The starting design was a 123-residue nanobody (VHH) directed against a bacterial methylated-DNA–[protein]-cysteine S-methyltransferase. It was modelled with its binding loops laid across helices of the target and the loops beside them. All structures were predicted, and all binding outcomes were computed from them rather than measured.

Target sequence: MNNQEKIWQIVYQIPKGKVASYGQIATLADLPGYARYVGYTMKSLPSDTKLPWHRVVNSQGKISLPRGSVQYQTQKLELEKEGIIFVNEKFSMPKFQWHAS

Starting binder sequence: EVQLLESGGGEVQPGGSLRLSCAASGFTFSSYFMSWYRQAPGKQREWVSVITSRGIALYAESVKGRFTISRDNAKNTLYLQMSSLRAEDTAVYYCAKRDITAGPRSLDPPFYWGQGTLVTVKP

Computed backbone of the complex, before any changes:
Amino acid sequence: MNNQEKIWQIVYQIPKGKVASYGQIATLADLPGYARYVGYTMKSLPSDTKLPWHRVVNSQGKISLPRGSVQYQTQKLELEKEGIIFVNEKFSMPKFQWHAS
Amino acid sequence: EVQLLESGGGEVQPGGSLRLSCAASGFTFSSYFMSWYRQAPGKQREWVSVITSRGIALYAESVKGRFTISRDNAKNTLYLQMSSLRAEDTAVYYCAKRDITAGPRSLDPPFYWGQGTLVTVKP
């Protein structure tokens, strides 16, 4: 498997209503230190992807996209549909982070 | 051709234990995450556990602390050790491998499934 396929495999496993940080995804994919590459991989996805990229967030409980962008609002709406609760554009990582072990 | 063959199911009393096995062939087993799913009568198939290629195990909340997933890459075999079994664990258990070669455009990349093995926890 190439590095993108390893990342896809992890992202497909994130449960509905949970999130994972870029660094968490990189570590689980056996690519420690590759958090930026996870971000690049998410940005490179085709627009019609069914990969649940909306569940990939930064470690501070924020969406990494520009706040005024359509992509930011799309990600926020998808997360809210799954029960993620935002307060001041931030959500609780302790509450919503995928506990992978 | 990808082949997955589950075994080890049977009838057990509540609180009992079973060990499921899945013999895998037709792909590089050590390179793939492997999963267990189960389907109770009249319910949708649900995820139970996944193990990464490096052996990191993840569990559904309903089975955490009672089930242990493991793999033997030298034998191309996936395991599920089930303990403290309950009536709600009654289901057909499936070994599964996701086909990620279809890439991120897939609607939901298909699993290759085994035929399943029945676990019945008697009242």
């Amino acid at each position: 498997m190439n590095n993108q396929e390893k990342i896809w495999q992890i992202v497909y496993q994130i449960p509905k209503g949970k999130v994972a940080s870029y660094g968490q995804i990189a570590t689980l994919a056996d690519l420690p230190g590759y958090a930026r590459y996870v971000g690049y991989t998410m940005k490179s996805l085709p627009s019609d992807t069914k990969l649940p990229w909306h569940r990939v967030v930064n470690s501070q409980g924020k969406i990494s996209l520009p706040r005024g962008s359509v992509q930011y609002q799309t990600q926020k709406l998808e997360l809210e549909k799954e029960g993620i609760i935002f307060v001041n554009e931030k959500f609780s990582m302790p509450k919503f982070q995928w506990h992978a072990s | 051709e990808v082949q997955l063959l589950e075994s080890g199911g049977g009838e057990v009393q509540p609180g009992g234990s079973l060990r499921l096995s899945c013999a895998a062939s037709g792909f590089t087993f050590s390179s793939y995450f492997m999963s267990w799913y189960r389907q109770a009568p009249g319910k949708q198939r649900e995820w139970v556990s996944v193990i990464t290629s490096r052996g990191i195990a993840l569990y559904a909340e309903s089975v955490k602390g009672r089930f242990t997933i493991s793999r033997d890459n030298a034998k191309n075999t996936l395991y599920l050790q089930m303990s403290s079994l309950r009536a709600e664990d009654t289901a057909v258990y499936y070994c599964a491998k996701r086909d990620i070669t279809a890439g991120p455009r897939s609607l939901d990349p298909p699993f290759y499934w085994g035929q399943g093995t029945l676990v019945t926890v008697k009242p």

Residues were numbered sequentially along each chain, not by an antibody scheme. In the binder's CDR1, F33 rested on the target's helical Q9 and I10. In CDR2, R54 met target D30, I56 met target L28, and L58 lay against target W98 and A100. In CDR3, R98 touched target Y12, and I100 touched target M1, E5 and Q9. Binder P104 sat among target W8, L45 and P46, with its backbone hydrogen-bonded to target T49 and K50. Nearby, binder R105 touched target P46 and formed a salt bridge with target D48, while binder L107 leaned on target K50. Each mutant was made from the best design so far, termed the parent, and all substitutions were in the binder.

The first mutant carried F to G at position 33, removing the ring that lay on target Q9 and I10. It fell far short of the parent in predicted binding. No reliable pose was obtained, but glycine presumably left that helical surface uncovered.

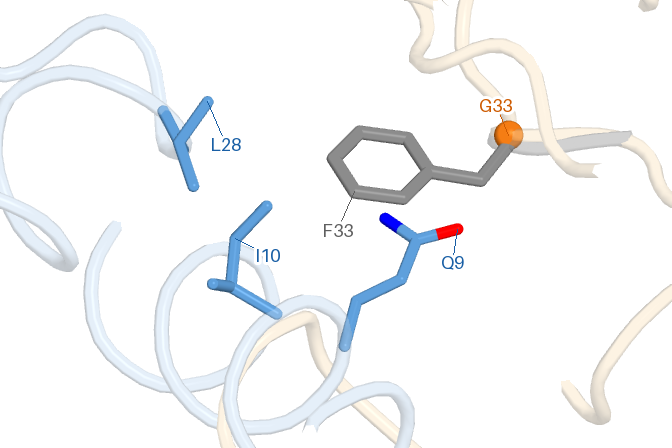
F to G at position 33, overlaid on the parent's pose near target Q9, I10 and L28, with the old side chain in gray, the new residue in orange and target residues in blue. Throughout, dashed lines are the polar contacts of just the one model drawn; the text counts only contacts that most of the models share.

V to N at position 50 was paired with I to W at position 56. The valine had grazed target Q13, and the isoleucine had rested on target L28. The pair was predicted to reduce affinity. The complex could not be modelled with confidence, so neither the new amide nor the bulky indole could be singled out.

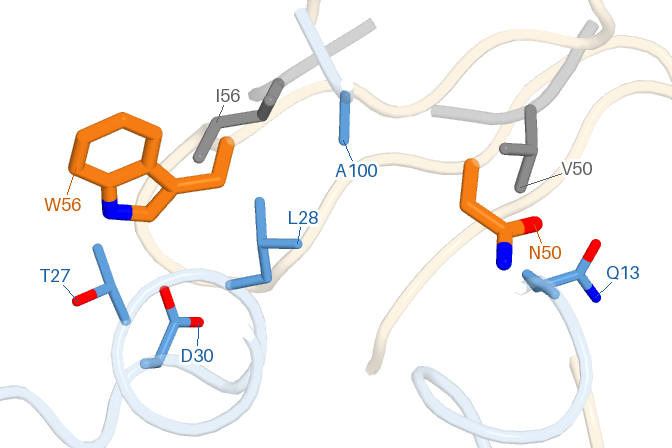
V to N at position 50 and I to W at position 56, near target Q13, L28 and D30.

F to N at position 33 exchanged the ring on target Q9 and I10 for a small polar amide. The complex was predicted to form less readily. Its geometry was uncertain, although asparagine probably offered too little nonpolar surface to stand in for phenylalanine.

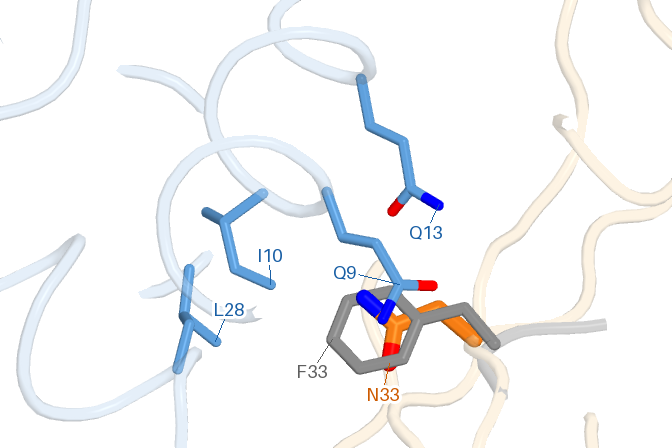
F to N at position 33, near target Q9, I10, Q13 and L28.

F to G at position 33 was then combined with S to G at position 106, where serine had only brushed target Y12 and K50. This mutant underperformed the parent in predicted binding by a wide margin. It had no dependable pose, and the earlier single substitution suggested that losing F33 was enough to explain the drop.

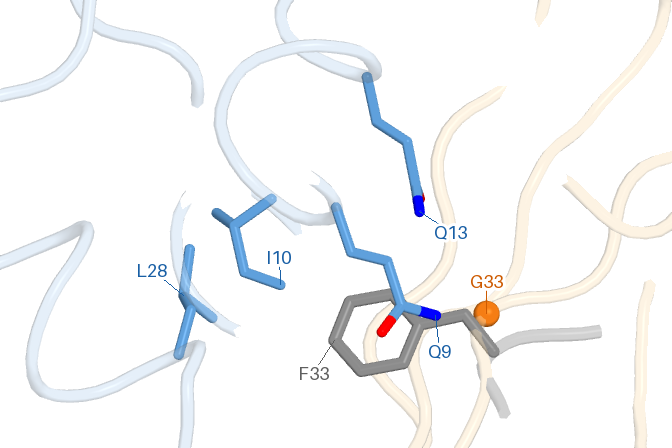
F to G at position 33, near target Q9, I10, Q13 and L28.

I to T at position 56 and R to F at position 98 replaced the residues touching target L28 and Y12, respectively. Together they were predicted to enhance affinity, and the mutant became the parent. Binder T56 hydrogen-bonded to target D30, binder F98 spread over target M1, W8, Q9 and Y12, and the binder's framework Y37 gained a hydrogen bond to target Q13. Either a hydroxyl beside the aspartate or the broader aromatic packing could have helped, as the substitutions were not tested separately.

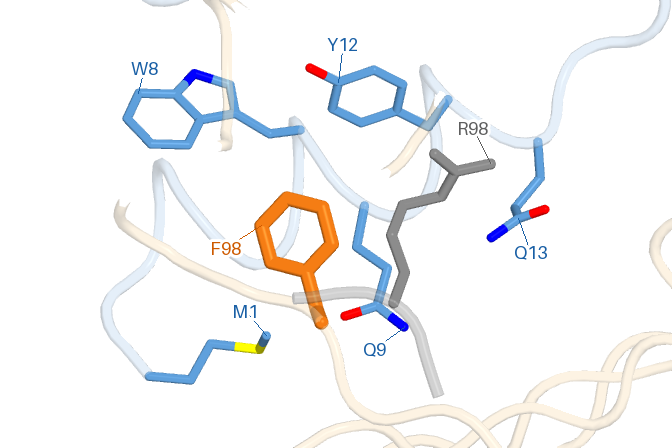
R to F at position 98, near target M1, W8, Q9 and Y12.

F to L at position 33 was introduced with P to G at position 104. In this parent the phenylalanine contacted target M1, K6, Q9, I10 and A29, while the proline nestled against target W8, L45 and P46. The complex was expected to form much less readily. No trustworthy pose emerged; lost packing at either site, or a more flexible CDR3, was a plausible cause.

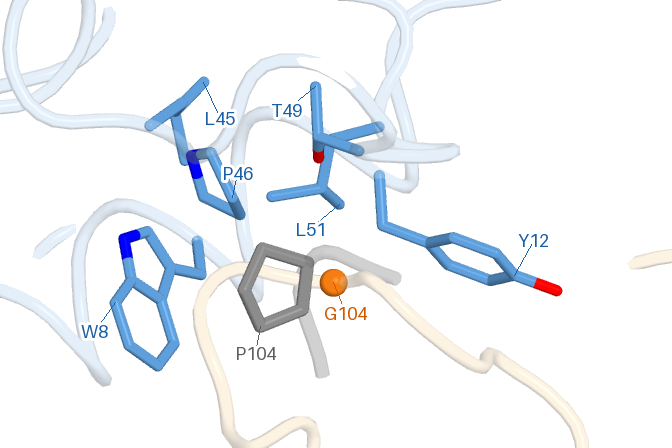
P to G at position 104, near target W8, L45, P46 and T49.

L to I at position 58 moved the branch point of a side chain then touching target L28 and A100. The mutant roughly matched the parent in predicted binding and was not retained. Isoleucine kept both contacts and also reached target W98, suggesting that this hydrophobic patch accepted either isomer.

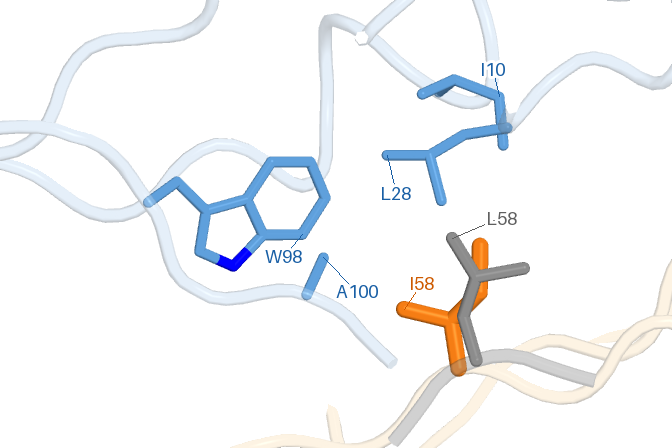
L to I at position 58, near target I10, L28, W98 and A100.

I to P at position 100 altered a CDR3 residue lying against target E5. The substitution was computed to enhance affinity and was carried forward. Proline still touched target E5, and binder F98 lost its contact with target Y12, so the contacts did not explain the gain. Proline may instead have restricted the loop to a favorable shape.

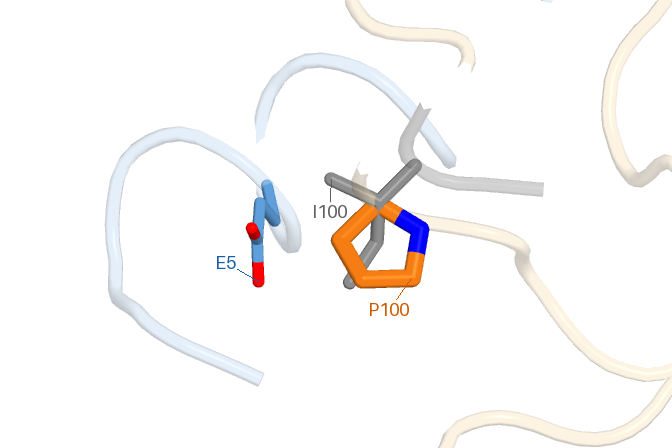
I to P at position 100, beside target E5.

S to L at position 31 accompanied P to W at position 104. The serine had shared a backbone hydrogen bond with target M1, and the proline had lain on target W8, L45 and P46. The complex was predicted to assemble less readily. Binder L31 scarcely reached target M1, while binder W104 kept its backbone bonds but shifted onto target W8, Y12 and L51. Binder S106 also lost its bond to target Y12. Leaving target L45 and P46 may have been costly, though position 31 could also have contributed.

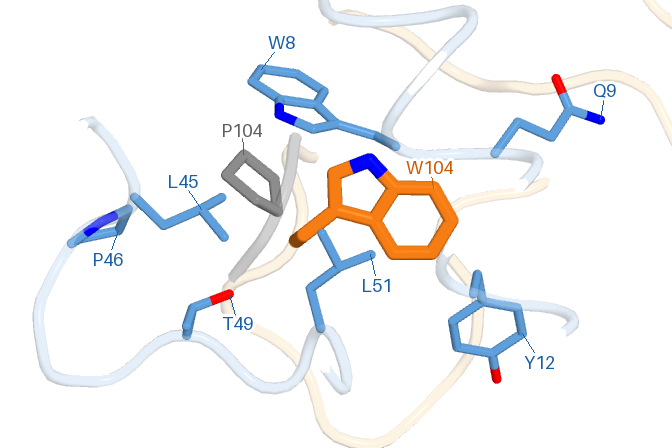
P to W at position 104, near target W8, Y12, L45, P46 and L51.

F to E at position 33 was joined by T to S at position 52. The ring had occupied the site around target Q9, I10 and A29, and the threonine had both touched and hydrogen-bonded to target D30. Predicted binding was far weaker than the parent's. The binder could not be placed reliably, but a carboxylate would probably be unwelcome in a partly nonpolar site close to target D30. The serine's share was unknown.

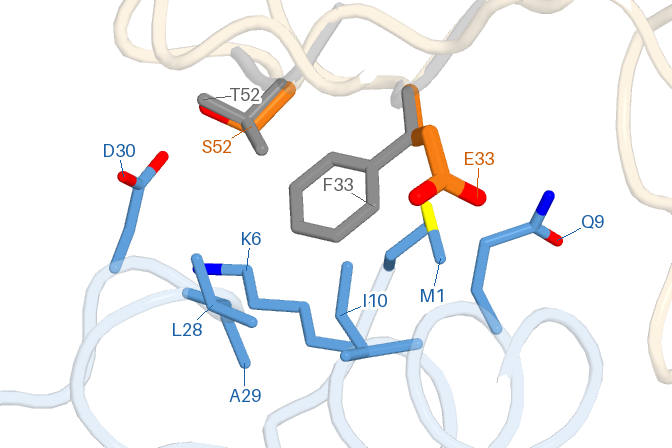
F to E at position 33 and T to S at position 52, overlaid on the parent's pose near target Q9, I10, A29 and D30.

P to L at position 100 and S to L at position 106 changed a residue touching target E5 and one whose backbone bonded to target Y12. The pair was about affinity-neutral in the prediction, and the parent was kept. Binder L100 still met target E5, and binder L106 lay on target Y12 and L51. Gains elsewhere, including binder F111 on target Y12, may have been offset by the loss of binder F98's contacts and of the bond from binder R54 to target D30.

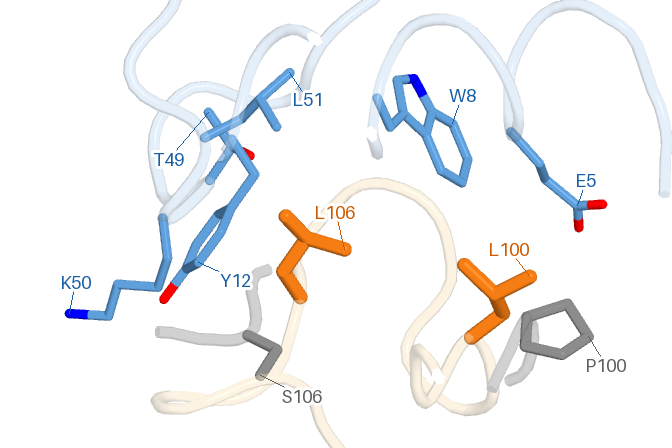
P to L at position 100 and S to L at position 106, near target E5, Y12 and L51.

T to Y at position 52 and P to W at position 104 enlarged both the partner of target D30 and the residue seated on target W8, L45 and P46. The complex was predicted to form far less readily. No convincing pose was found, possibly because large rings fitted poorly at one or both sites.

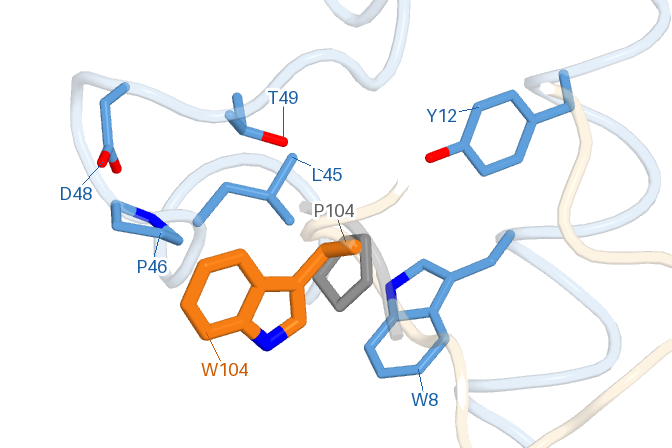
P to W at position 104, near target W8, Y12, L45 and P46.

L to I at position 58 recurred in the current parent, where leucine touched target I10, L28, W98 and A100. The mutant was about level with the parent in predicted binding and was set aside. Contact with target I10 disappeared, as did a backbone bond between binder Y59 and target A100, but the remaining hydrophobic packing apparently sufficed.

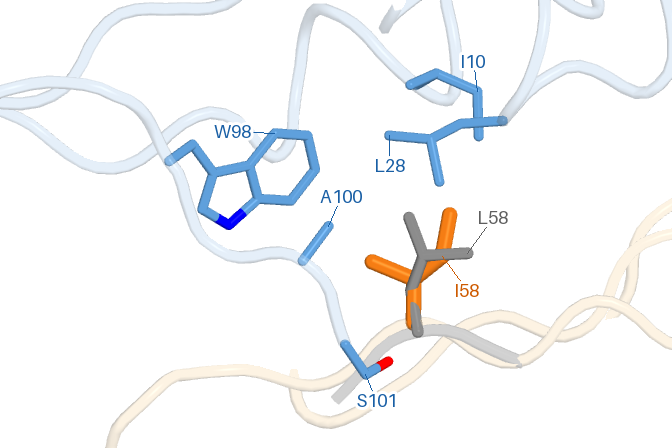
L to I at position 58, near target I10, L28, W98, A100 and S101.

R to I at position 105 removed an arginine that lay along target P46 and D48 and formed a salt bridge with the latter. The change was predicted to be essentially affinity-neutral and was not adopted. Isoleucine rested on target P46, D48 and T49, suggesting that nonpolar contact could replace the charge pair.

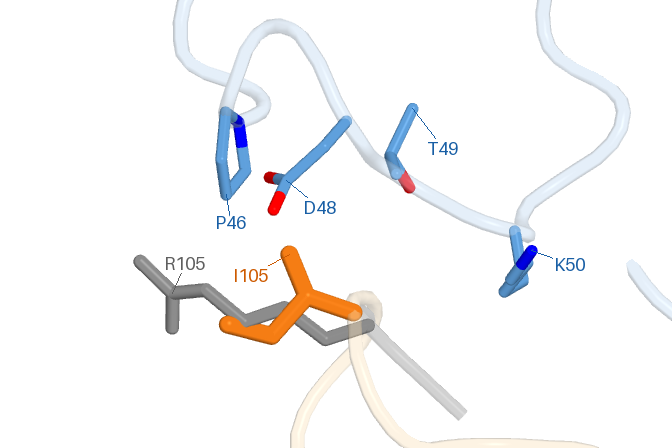
R to I at position 105, near target P46, D48, T49 and K50.

Y to R at position 32 came with F to Y at position 98. Both old residues had touched target M1, and the phenylalanine also touched target E5. The complex was expected to form about as readily, leaving the parent unchanged. Binder R32 stayed on target M1, and binder Y98 met target E5 and Q9. Backbone bonds in CDR3 were rearranged, seemingly with little net effect.

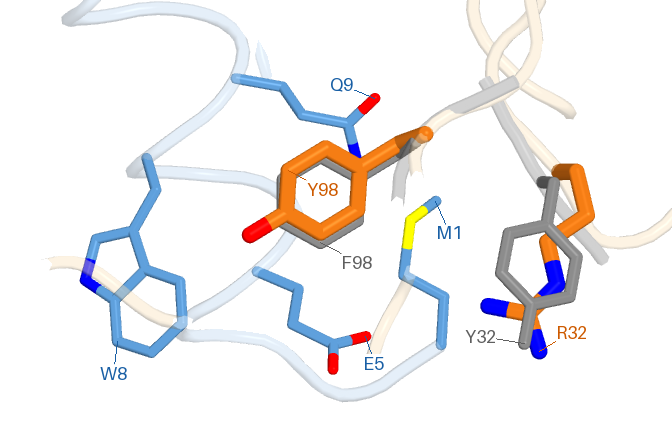
Y to R at position 32 and F to Y at position 98, near target M1, E5, W8 and Q9.

R to Y at position 54 replaced a residue that lay against target D30 and bonded to it through the backbone. This mutant greatly underperformed the parent in predicted binding. Tyrosine still touched target D30, but the hydrogen bond was gone. Its loss, along with that of a positive charge beside the aspartate, was the likely cause.

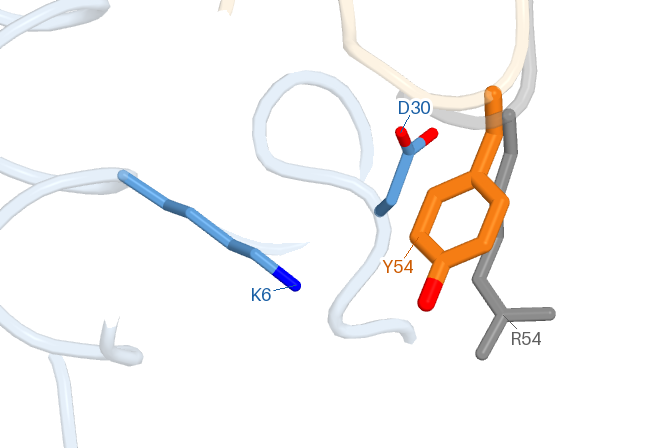
R to Y at position 54, near target K6 and D30.

F to L at position 33 was combined with P to T at position 109. The phenylalanine had contacted target M1, K6, Q9, I10 and A29, and the proline target Y12. The combination was computed to reduce affinity. Binder L33 reached only target Q9, binder T109 made no lasting contact, and binder T52 let go of target D30. New contacts from binder S35 and W47 apparently did not make up for these losses.

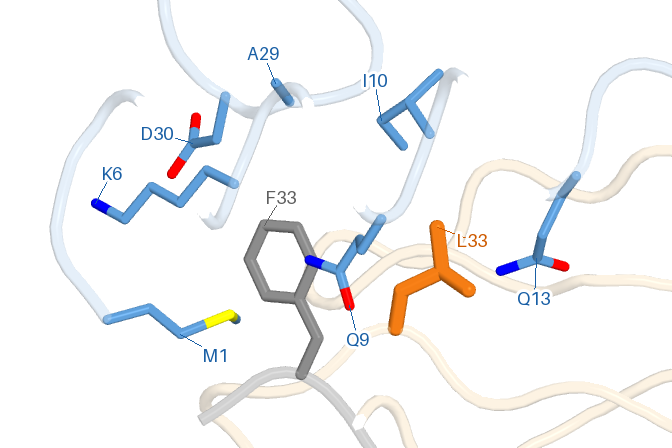
F to L at position 33, near target M1, K6, Q9, I10 and A29.

S to A at position 31 removed the hydroxyl from a residue whose backbone bonded to that of target M1. The complex was predicted to form about as readily, and the parent stood. Alanine only skimmed target M1, implying that the bond contributed little.

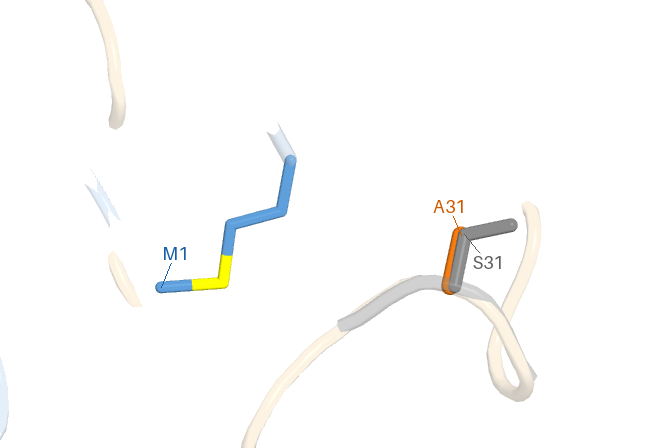
S to A at position 31, beside target M1.

L to I at position 58 was paired with F to R at position 98, a return to the starting residue. The leucine had touched target I10, L28, W98 and A100, and the phenylalanine target M1 and E5. The mutant outperformed the parent in predicted binding and replaced it. Binder I58 kept all but target I10, binder R98 lay on target E5 and W8 with a salt bridge to the glutamate, and binder P104 gained contact with target L51. Because the isoleucine alone had been neutral in this parent, the arginine and its charge pairing probably supplied the gain.

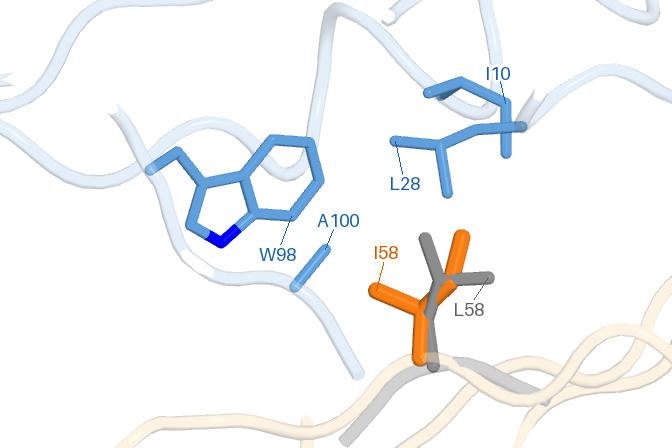
L to I at position 58, near target I10, L28, W98 and A100.

That mutant was the best design overall, with a confidently modelled interface and far better predicted binding than the start. It retained I to T at position 56, L to I at position 58 and I to P at position 100.

Final binder sequence: EVQLLESGGGEVQPGGSLRLSCAASGFTFSSYFMSWYRQAPGKQREWVSVITSRGTAIYAESVKGRFTISRDNAKNTLYLQMSSLRAEDTAVYYCAKRDPTAGPRSLDPPFYWGQGTLVTVKP

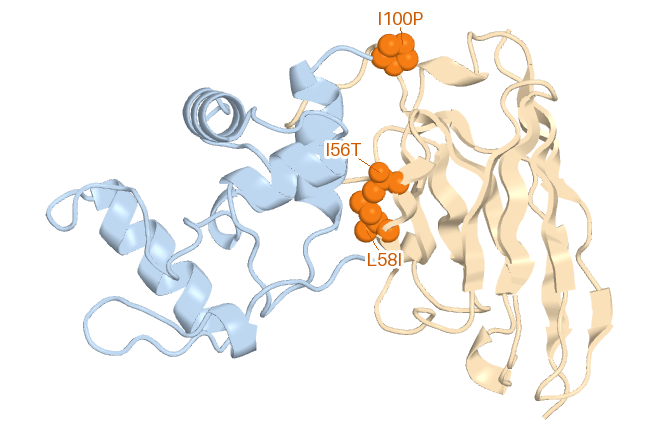
The whole final complex, with the target in pale blue, the binder in pale orange and the side chains that differ from the start as orange spheres.

Overall, the predictions favored phenylalanine at binder position 33, covering the target surface around Q9 and I10. Every mutant lacking it fared worse, although only glycine and asparagine were tested alone. Around target D30, they favored binder R54 together with the small hydroxyl-bearing T52 and T56, neither of which was changed in isolation. Binder position 58 took either leucine or isoleucine against target L28, W98 and A100. In CDR3, the preference was for proline at position 100 and, with that proline present, arginine at position 98 facing target E5. Compact P104 also appeared suited to target W8, L45 and P46, though it was only replaced in double mutants. Binder positions 31, 32, 105 and 106 tolerated some variation. The predictions argued against small or polar residues at position 33, tyrosine at position 54 and, less certainly, bulky rings at positions 52 and 104 or glycine at position 104.